# Fitting a minibinder to a winged helix protein

A lone tyrosine sits among the leucines, valines and basic side chains of this binding site. It belongs to an ArnR1-like winged helix-turn-helix domain-containing protein from an unclassified Methanothrix, and the sequence here may cover just one domain.

Target: MVSNRYTKKIYVHILDACSNGAGKTQIVYECNLNFRAFESHMDNLIRAGLIRVETVDCRSHYFTTDKGREVLSRLNALIEMLSL

Starting binder, 76 residues: LDDFDIIDFFKYLMREAFNRIQELLANNGGSSAARIKRMRDKARTEFRRFREIFRDEEERERRRRKEARRRRKRRD

The two are predicted to dock like this:
Amino acid sequence: MVSNRYTKKIYVHILDACSNGAGKTQIVYECNLNFRAFESHMDNLIRAGLIRVETVDCRSHYFTTDKGREVLSRLNALIEMLSL
Amino acid sequence: LDDFDIIDFFKYLMREAFNRIQELLANNGGSSAARIKRMRDKARTEFRRFREIFRDEEERERRRRKEARRRRKRRD
């Protein structure tokens, strides 16, 4: 996996990973993020209304919202058009 | 510097899509042009849909900030 290409698709990967709910550790591992990048990207997505967070037993679970699924669909359509 | 938000990512993809379409049109005139112009129309539709998704969020955010400002003012 080319890291530069993966970095440009990071939002697609995060929205996809959270489609059925995911914890911080799972997202960091599956999306190949560091802690600083995780916090920055998640804040962006939560502020935009694409991810919601639920806290259970002092652990956060992140879920892609219906709006997030729509954005994911639009991004995938463009990525397919560009053959990325 | 390190922050590449989702709106910037979408703008990047849209710019790349239109650049690719222009290259295809420059290299494929004649009968191929109609098919490539349909790709351009699709890209324009995707851009419109994406912008609509965030229009309501921007309105909601403006209302939230306005309400928070009013609450501070009344208490202070």

The binder's first helix runs from the target's Tyr11 to its Leu82, while the second lies against the target's Val71, Arg74 and Met81. Each mutant is built on the incumbent, the best design so far, and compared with it. However believable they look, all structures and binding effects here are computed, not measured.

## 1. What does a charge do at position 13?

This mutant has aspartate in place of the binder's Leu13, which rests against the target's Leu78 and Leu82.

Prediction: The mutant is inferior by the score, and no reliable complex emerges. A carboxylate among leucines probably gives up water without finding a polar partner.

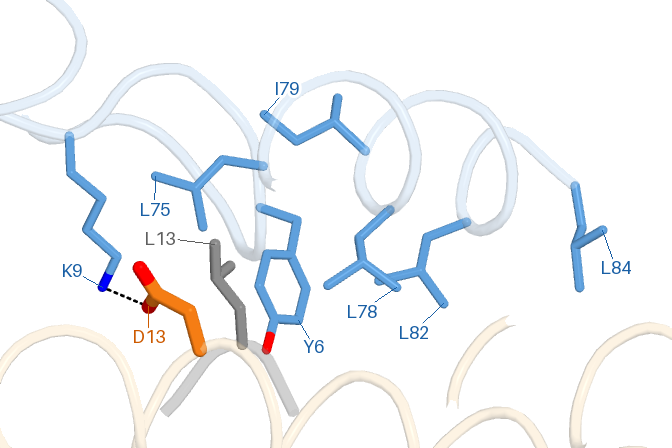
Aspartate in place of Leu13 near Leu78 and Leu82, with the old side chain gray, the new one orange and target residues blue. These views use one predicted model apiece and draw its polar contacts as dashes; the description keeps to bonds found in a majority of the models.

## 2. Can hydrophobic residues replace acidic ones?

The binder gets leucine in place of Asp3, tryptophan in place of Glu46 and methionine in place of Glu57. Glu46 touches the target's Ala77 and forms a salt bridge with its Arg74. Asp3 only grazes target Ser40, and Glu57 brushes target Arg47, Ala48 and Lys67.

Prediction: The combination is predicted to be damaging, with no dependable pose. Removing acids opposite a basic surface may hurt, as may tryptophan's bulk, but the effects cannot be separated.

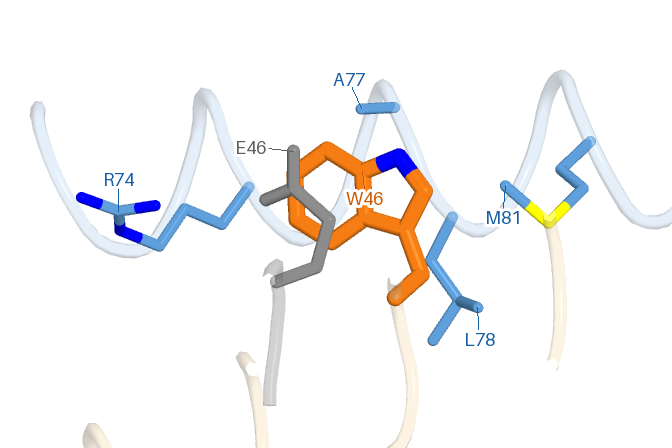
Tryptophan in place of Glu46, with the target's Arg74, Ala77, Leu78 and Met81.

## 3. How does the second helix take new side chains?

Here the binder has arginine in place of Lys42, leucine in place of Phe50 and arginine in place of Ala68. Lys42 lies against the target's Met81 and Phe50 against its Val71, while Ala68 has no lasting contact.

Prediction: Far superior by the score, this mutant becomes the incumbent, and all three mutations carry forward. Arg42 stays on target Met81, the binder's Leu50 reaches target Val71 and Arg74, and Arg68 remains out of contact. The binder's Ile21, Met39 and Phe47 now meet target Leu82, Met81 and Leu78 respectively, while its Phe10, Met14 and Glu16 lose contacts. The smaller leucine may let the helices settle differently, though no mutation can be credited alone.

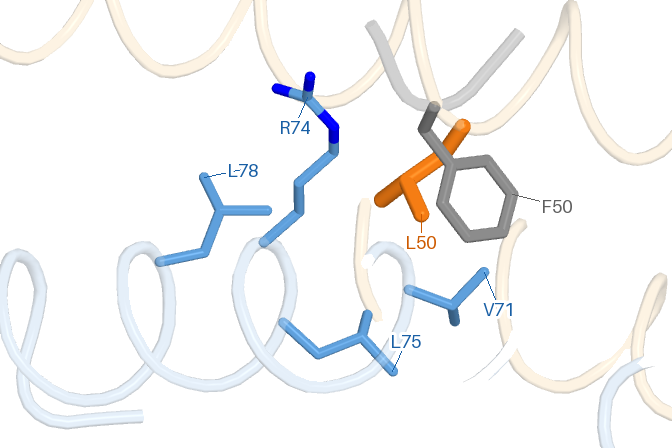
Leucine in place of Phe50, with the target's Val71, Arg74, Leu75 and Leu78.

## 4. What about glycine, methionine and glutamate together?

The mutations are glycine in place of Leu13, methionine in place of Ile21 and glutamate in place of Arg42. Leu13 now only skims the target's Leu75 and Leu84, Ile21 touches its Leu82, and Arg42 its Met81.

Prediction: This set is predicted to be severely damaging, and the binder finds no convincing position. Glycine may weaken the first helix, and the charge reversal could also contribute.

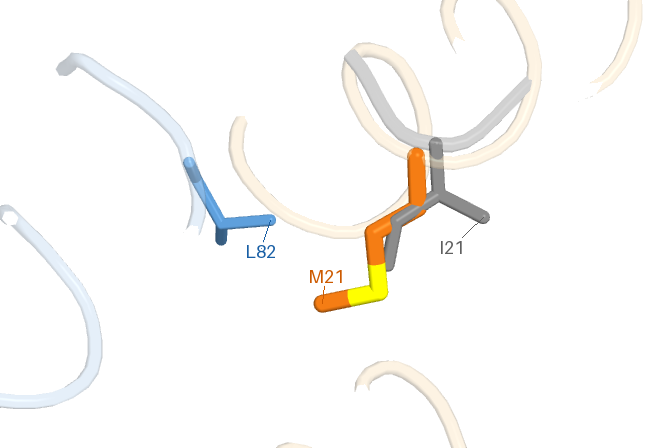
Methionine in place of Ile21, beside the target's Leu82.

## 5. Does histidine suit position 20?

The binder carries histidine in place of Arg20, which lies along the target's Leu82 and hydrogen-bonds to its backbone.

Prediction: By the score, histidine is far inferior. It still touches target Leu82, but the hydrogen bond disappears, as does another between binder Tyr12 and target Lys8. A short, mostly neutral ring may be a poor match for the end of a target helix, where exposed carbonyls favor positive charge.

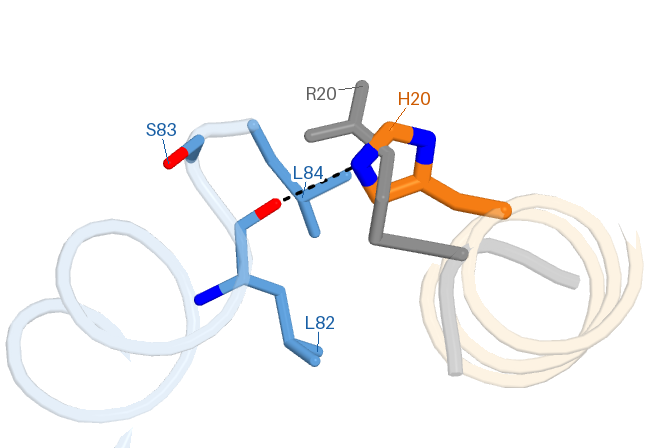
Histidine in place of Arg20, with the target's Leu82, Ser83 and Leu84.

## 6. Does lysine suit position 20?

This mutant has lysine in place of Arg20, the binder residue that hydrogen-bonds to the backbone of target Leu82.

Prediction: Lysine is predicted to be tolerated, about level with the incumbent, which stays. It makes only glancing contact with target Leu82 and Leu84. The hydrogen bond therefore seems dispensable, and a long, positive side chain may be what counts.

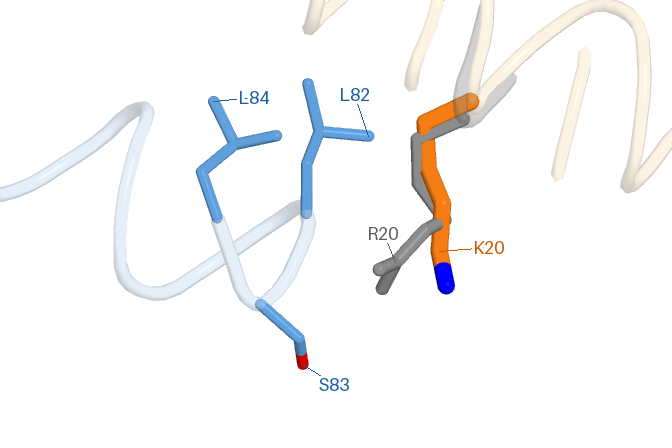
Lysine in place of Arg20, with the target's Leu82, Ser83 and Leu84.

## 7. What happens with smaller side chains on the second helix?

The binder gets lysine in place of Arg42, glycine in place of Ala43 and alanine in place of Glu46. Arg42 touches the target's Met81, and Ala43 grazes its Leu78, Met81 and Leu82. Glu46 rests on target Leu78 and pairs with target Arg74.

Prediction: The score is essentially unchanged, so the incumbent remains. The pose shifts, with Lys42 touching target Ala77 and forming a salt bridge to target Glu80. Ala46 still meets target Arg74 and Leu78, Gly43 makes little contact, and binder Tyr12 leaves target Lys8. The new salt bridge may offset the lost one.

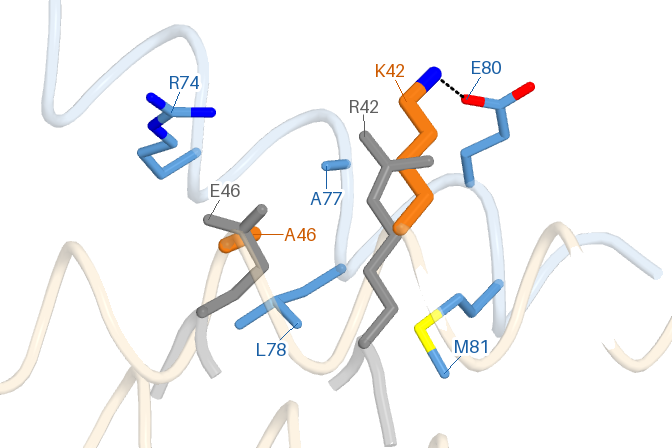
Alanine in place of Glu46 and lysine in place of Arg42, with the target's Arg74, Ala77, Leu78, Glu80 and Met81.

## 8. Can both helices change at once?

This binder has leucine in place of Tyr12, asparagine in place of Ile21 and valine in place of Leu50. Tyr12 lies against and hydrogen-bonds to the target's Lys8, Ile21 touches its Leu82, and binder Leu50 meets its Val71 and Arg74.

Prediction: The mutant is far inferior by the score and yields no trustworthy pose. Each mutation plausibly weakens a contact, and asparagine and valine are poor helix formers, so the blame cannot be assigned.

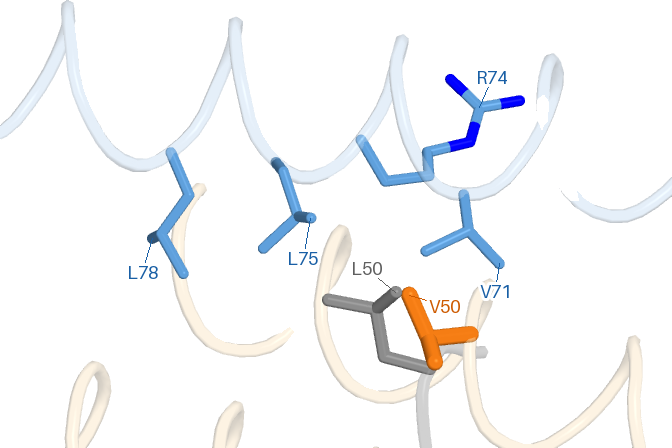
Valine in place of binder Leu50, with the target's Val71, Arg74, Leu75 and Leu78.

## 9. Does position 61 matter?

The single mutation is tyrosine in place of the binder's Glu61, which has no persistent contact with the target.

Prediction: Tyrosine is predicted to be highly advantageous and is carried forward in a new incumbent. Tyr61 has no stable target contact either. Elsewhere, binder Asp5 gains a salt bridge to target Arg47 and binder Glu57 settles against that arginine, while binder Phe10 and Phe54 leave target Leu75 and Ala48 respectively. The effect appears indirect, and the contacts do not reveal how tyrosine causes it.

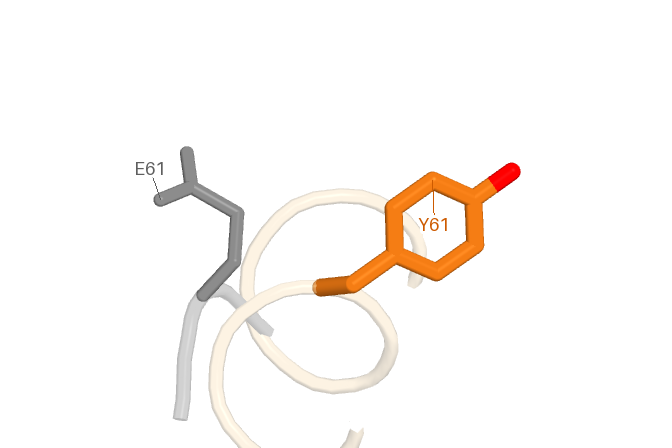
Tyrosine in place of Glu61, with the old binder laid onto the new pose and no target residue close enough to draw.

## 10. What do mutations on the periphery do?

The binder takes proline in place of Asp3, threonine in place of Tyr61 and glutamate in place of Arg65. None of the old residues touches the target consistently.

Prediction: Together they are predicted to be very damaging. Pro3 and Thr61 graze target Arg47, and Glu65 stays clear. Binder Asp5 loses its salt bridge to that arginine, Glu57 stops packing against it and pairs with target Lys67, and binder Phe4 loses its backbone hydrogen bond to target Tyr11. Removing Tyr61 may undo its benefit, but proline could also distort the opening loop.

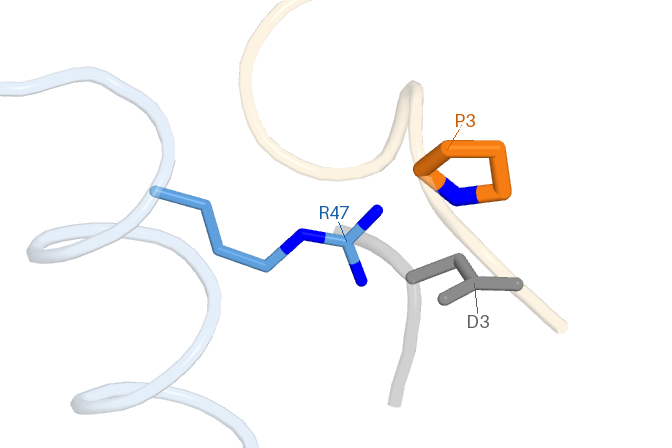
Proline in place of Asp3 near the target's Arg47, with the old binder laid onto the new pose.

## 11. Is there room for a hydroxyl at position 6?

This mutant has threonine in place of the binder's Ile6, which sits against the target's Tyr11.

Prediction: Threonine is predicted to be tolerated, with no real change, and is not kept. It touches target Tyr11 and Asn44, while binder Asp5 trades its salt bridge to target Arg47 for contact with Asn44. Threonine's branching resembles isoleucine's, which may suffice in this partly polar spot.

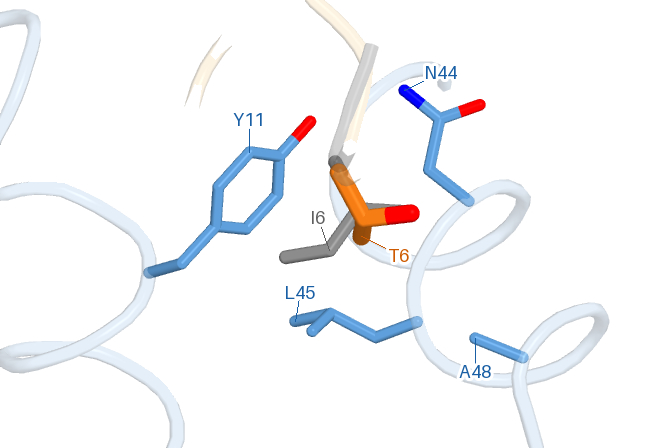
Threonine in place of Ile6, with the target's Tyr11, Asn44, Leu45 and Ala48.

## 12. How does histidine at position 20 fare in company?

The mutations are asparagine in place of Asp2, valine in place of Ile6 and histidine in place of Arg20. Asp2 makes a backbone hydrogen bond with the target's Ser40, Ile6 touches its Tyr11, and Arg20 bonds to the backbone of its Leu82.

Prediction: The score marks this mutant as far inferior. Asn2 and His20 keep only faint contact, Val6 moves to target Asn44 and Ala48, and both salt bridges to target Arg47 vanish. Histidine was heavily penalized on its own, making it the likeliest cause.

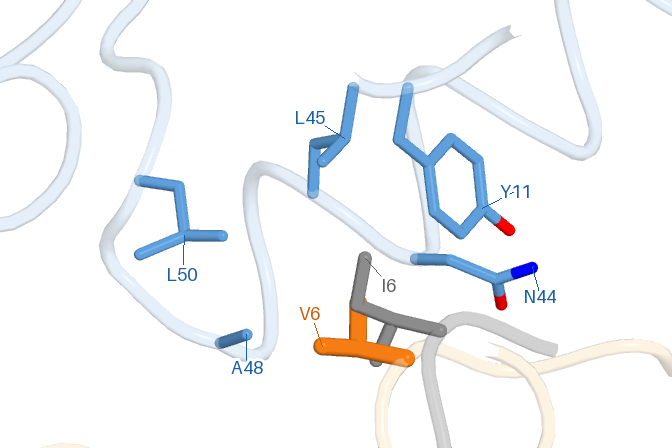
Valine in place of Ile6, with the target's Tyr11, Asn44, Leu45, Ala48 and Leu50.

## 13. Does a ring fit at position 46?

The binder has tyrosine in place of Glu46, which pairs with the target's Arg74 and touches its Leu78.

Prediction: Tyrosine is predicted to be strongly damaging. It lies on target Ala77 and Leu78 and gives up the salt bridge, although binder Arg49 gains one to target Glu70. Alanine was tolerated here alongside other mutations, while the tryptophan mutant lost ground, so bulk may matter more than the missing charge.

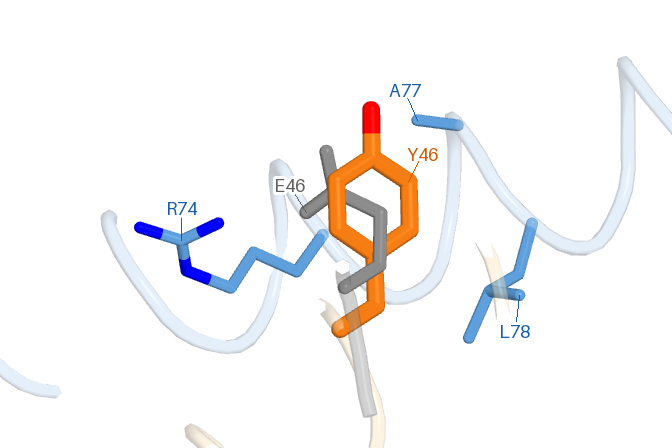
Tyrosine in place of Glu46, with the target's Arg74, Ala77 and Leu78.

## 14. What does a larger side chain do at position 17?

This mutant places isoleucine in place of the binder's Ala17, which only brushes the target's Leu82 and Leu84.

Prediction: Isoleucine is inferior by the score, by a wide margin. It reaches target Leu78 and Leu82, but binder Ile21 loses Leu82, binder Phe4 loses its hydrogen bond to target Tyr11, and binder Glu57 stops packing against target Arg47. The branched side chain may act as a wedge, displacing the binder.

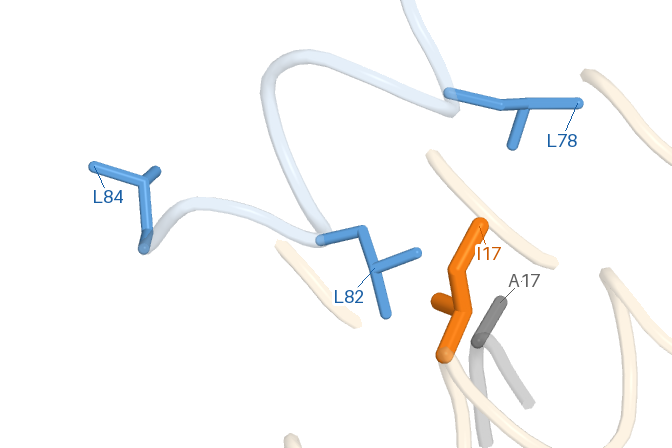
Isoleucine in place of Ala17, with the target's Leu78, Leu82 and Leu84.

## 15. How do branched residues combine with a charge reversal?

The binder gets valine in place of Ile6, threonine in place of Ala17 and glutamate in place of Arg64. Ile6 touches the target's Tyr11, Ala17 skims its Leu82 and Leu84, and Arg64 sits near its like-charged Arg47.

Prediction: The trio is predicted to be damaging. Val6 contacts target Tyr11, Asn44, Leu45 and Ala48, and Thr17 meets target Leu82. Glu64 forms a salt bridge with target Arg47, but binder Glu57 abandons that arginine for target Lys67. One pairing thus replaces another, and branching at position 17 may again be costly, though it is not isolated here.

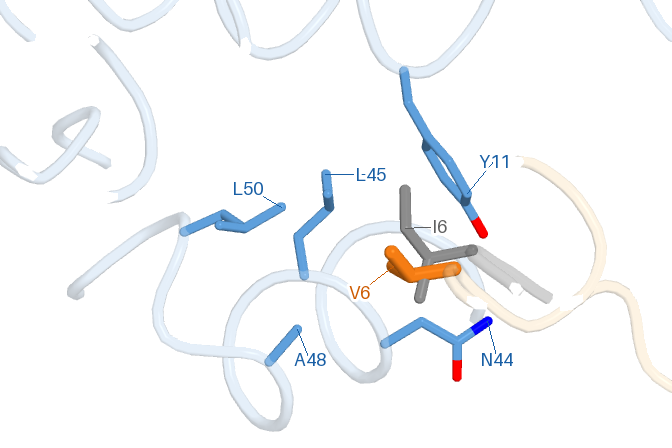
Valine in place of Ile6, with the target's Tyr11, Asn44, Leu45 and Ala48.

## 16. Does phenylalanine suit position 20?

This binder has phenylalanine in place of Arg20, which rests on the target's Leu82 and hydrogen-bonds to its backbone.

Prediction: Phenylalanine proves far inferior by the score. It still touches target Leu82 but cannot make the hydrogen bond, and binder Phe4 and Glu57 lose contacts with target Tyr11 and Arg47 respectively. As with histidine, a ring seems a poor substitute for a flexible, positive chain.

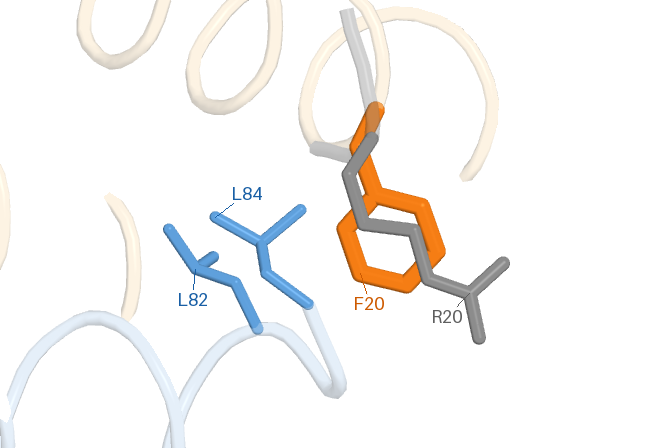
Phenylalanine in place of Arg20, with the target's Leu82 and Leu84.

## What the target wants

The best design is mutant 9, with Arg42, Leu50, Tyr61 and Arg68. It is far superior to the start by the score, and its interface is predicted with confidence.

Final binder: LDDFDIIDFFKYLMREAFNRIQELLANNGGSSAARIKRMRDRARTEFRRLREIFRDEEERYRRRRKERRRRRKRRD

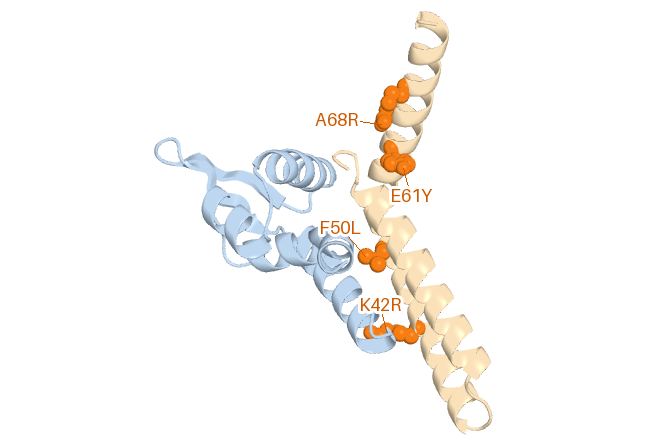
The final complex, with the target pale blue, the binder pale orange and side chains that differ from the start as orange spheres.

The predictions favor hydrophobic cover along the target's last helix. The binder's Leu50, Ile53 and Phe54 gather on target Val71, while its Phe9, Phe47, Met39 and Ile21 meet target Leu75, Leu78, Met81 and Leu82 respectively. Most of these assignments rest on modelled contacts alone. Near target Tyr11, binder position 6 accepts isoleucine or threonine.

Around that core, the predictions favor arginine or lysine at binder position 20, beside the backbone of target Leu82, and accommodate either at 42. The best design offers acids to the target's arginines, Glu46 to Arg74 and Asp5 and Glu57 to Arg47, though not every salt bridge is essential. Tyrosine is favored at binder position 61 for reasons that remain unclear.

The computed results argue against aspartate at binder position 13, rings at 20 or 46, and branched side chains in place of Ala17. They also warn that a new contact can cost existing ones elsewhere, so each mutation is best judged across the whole interface.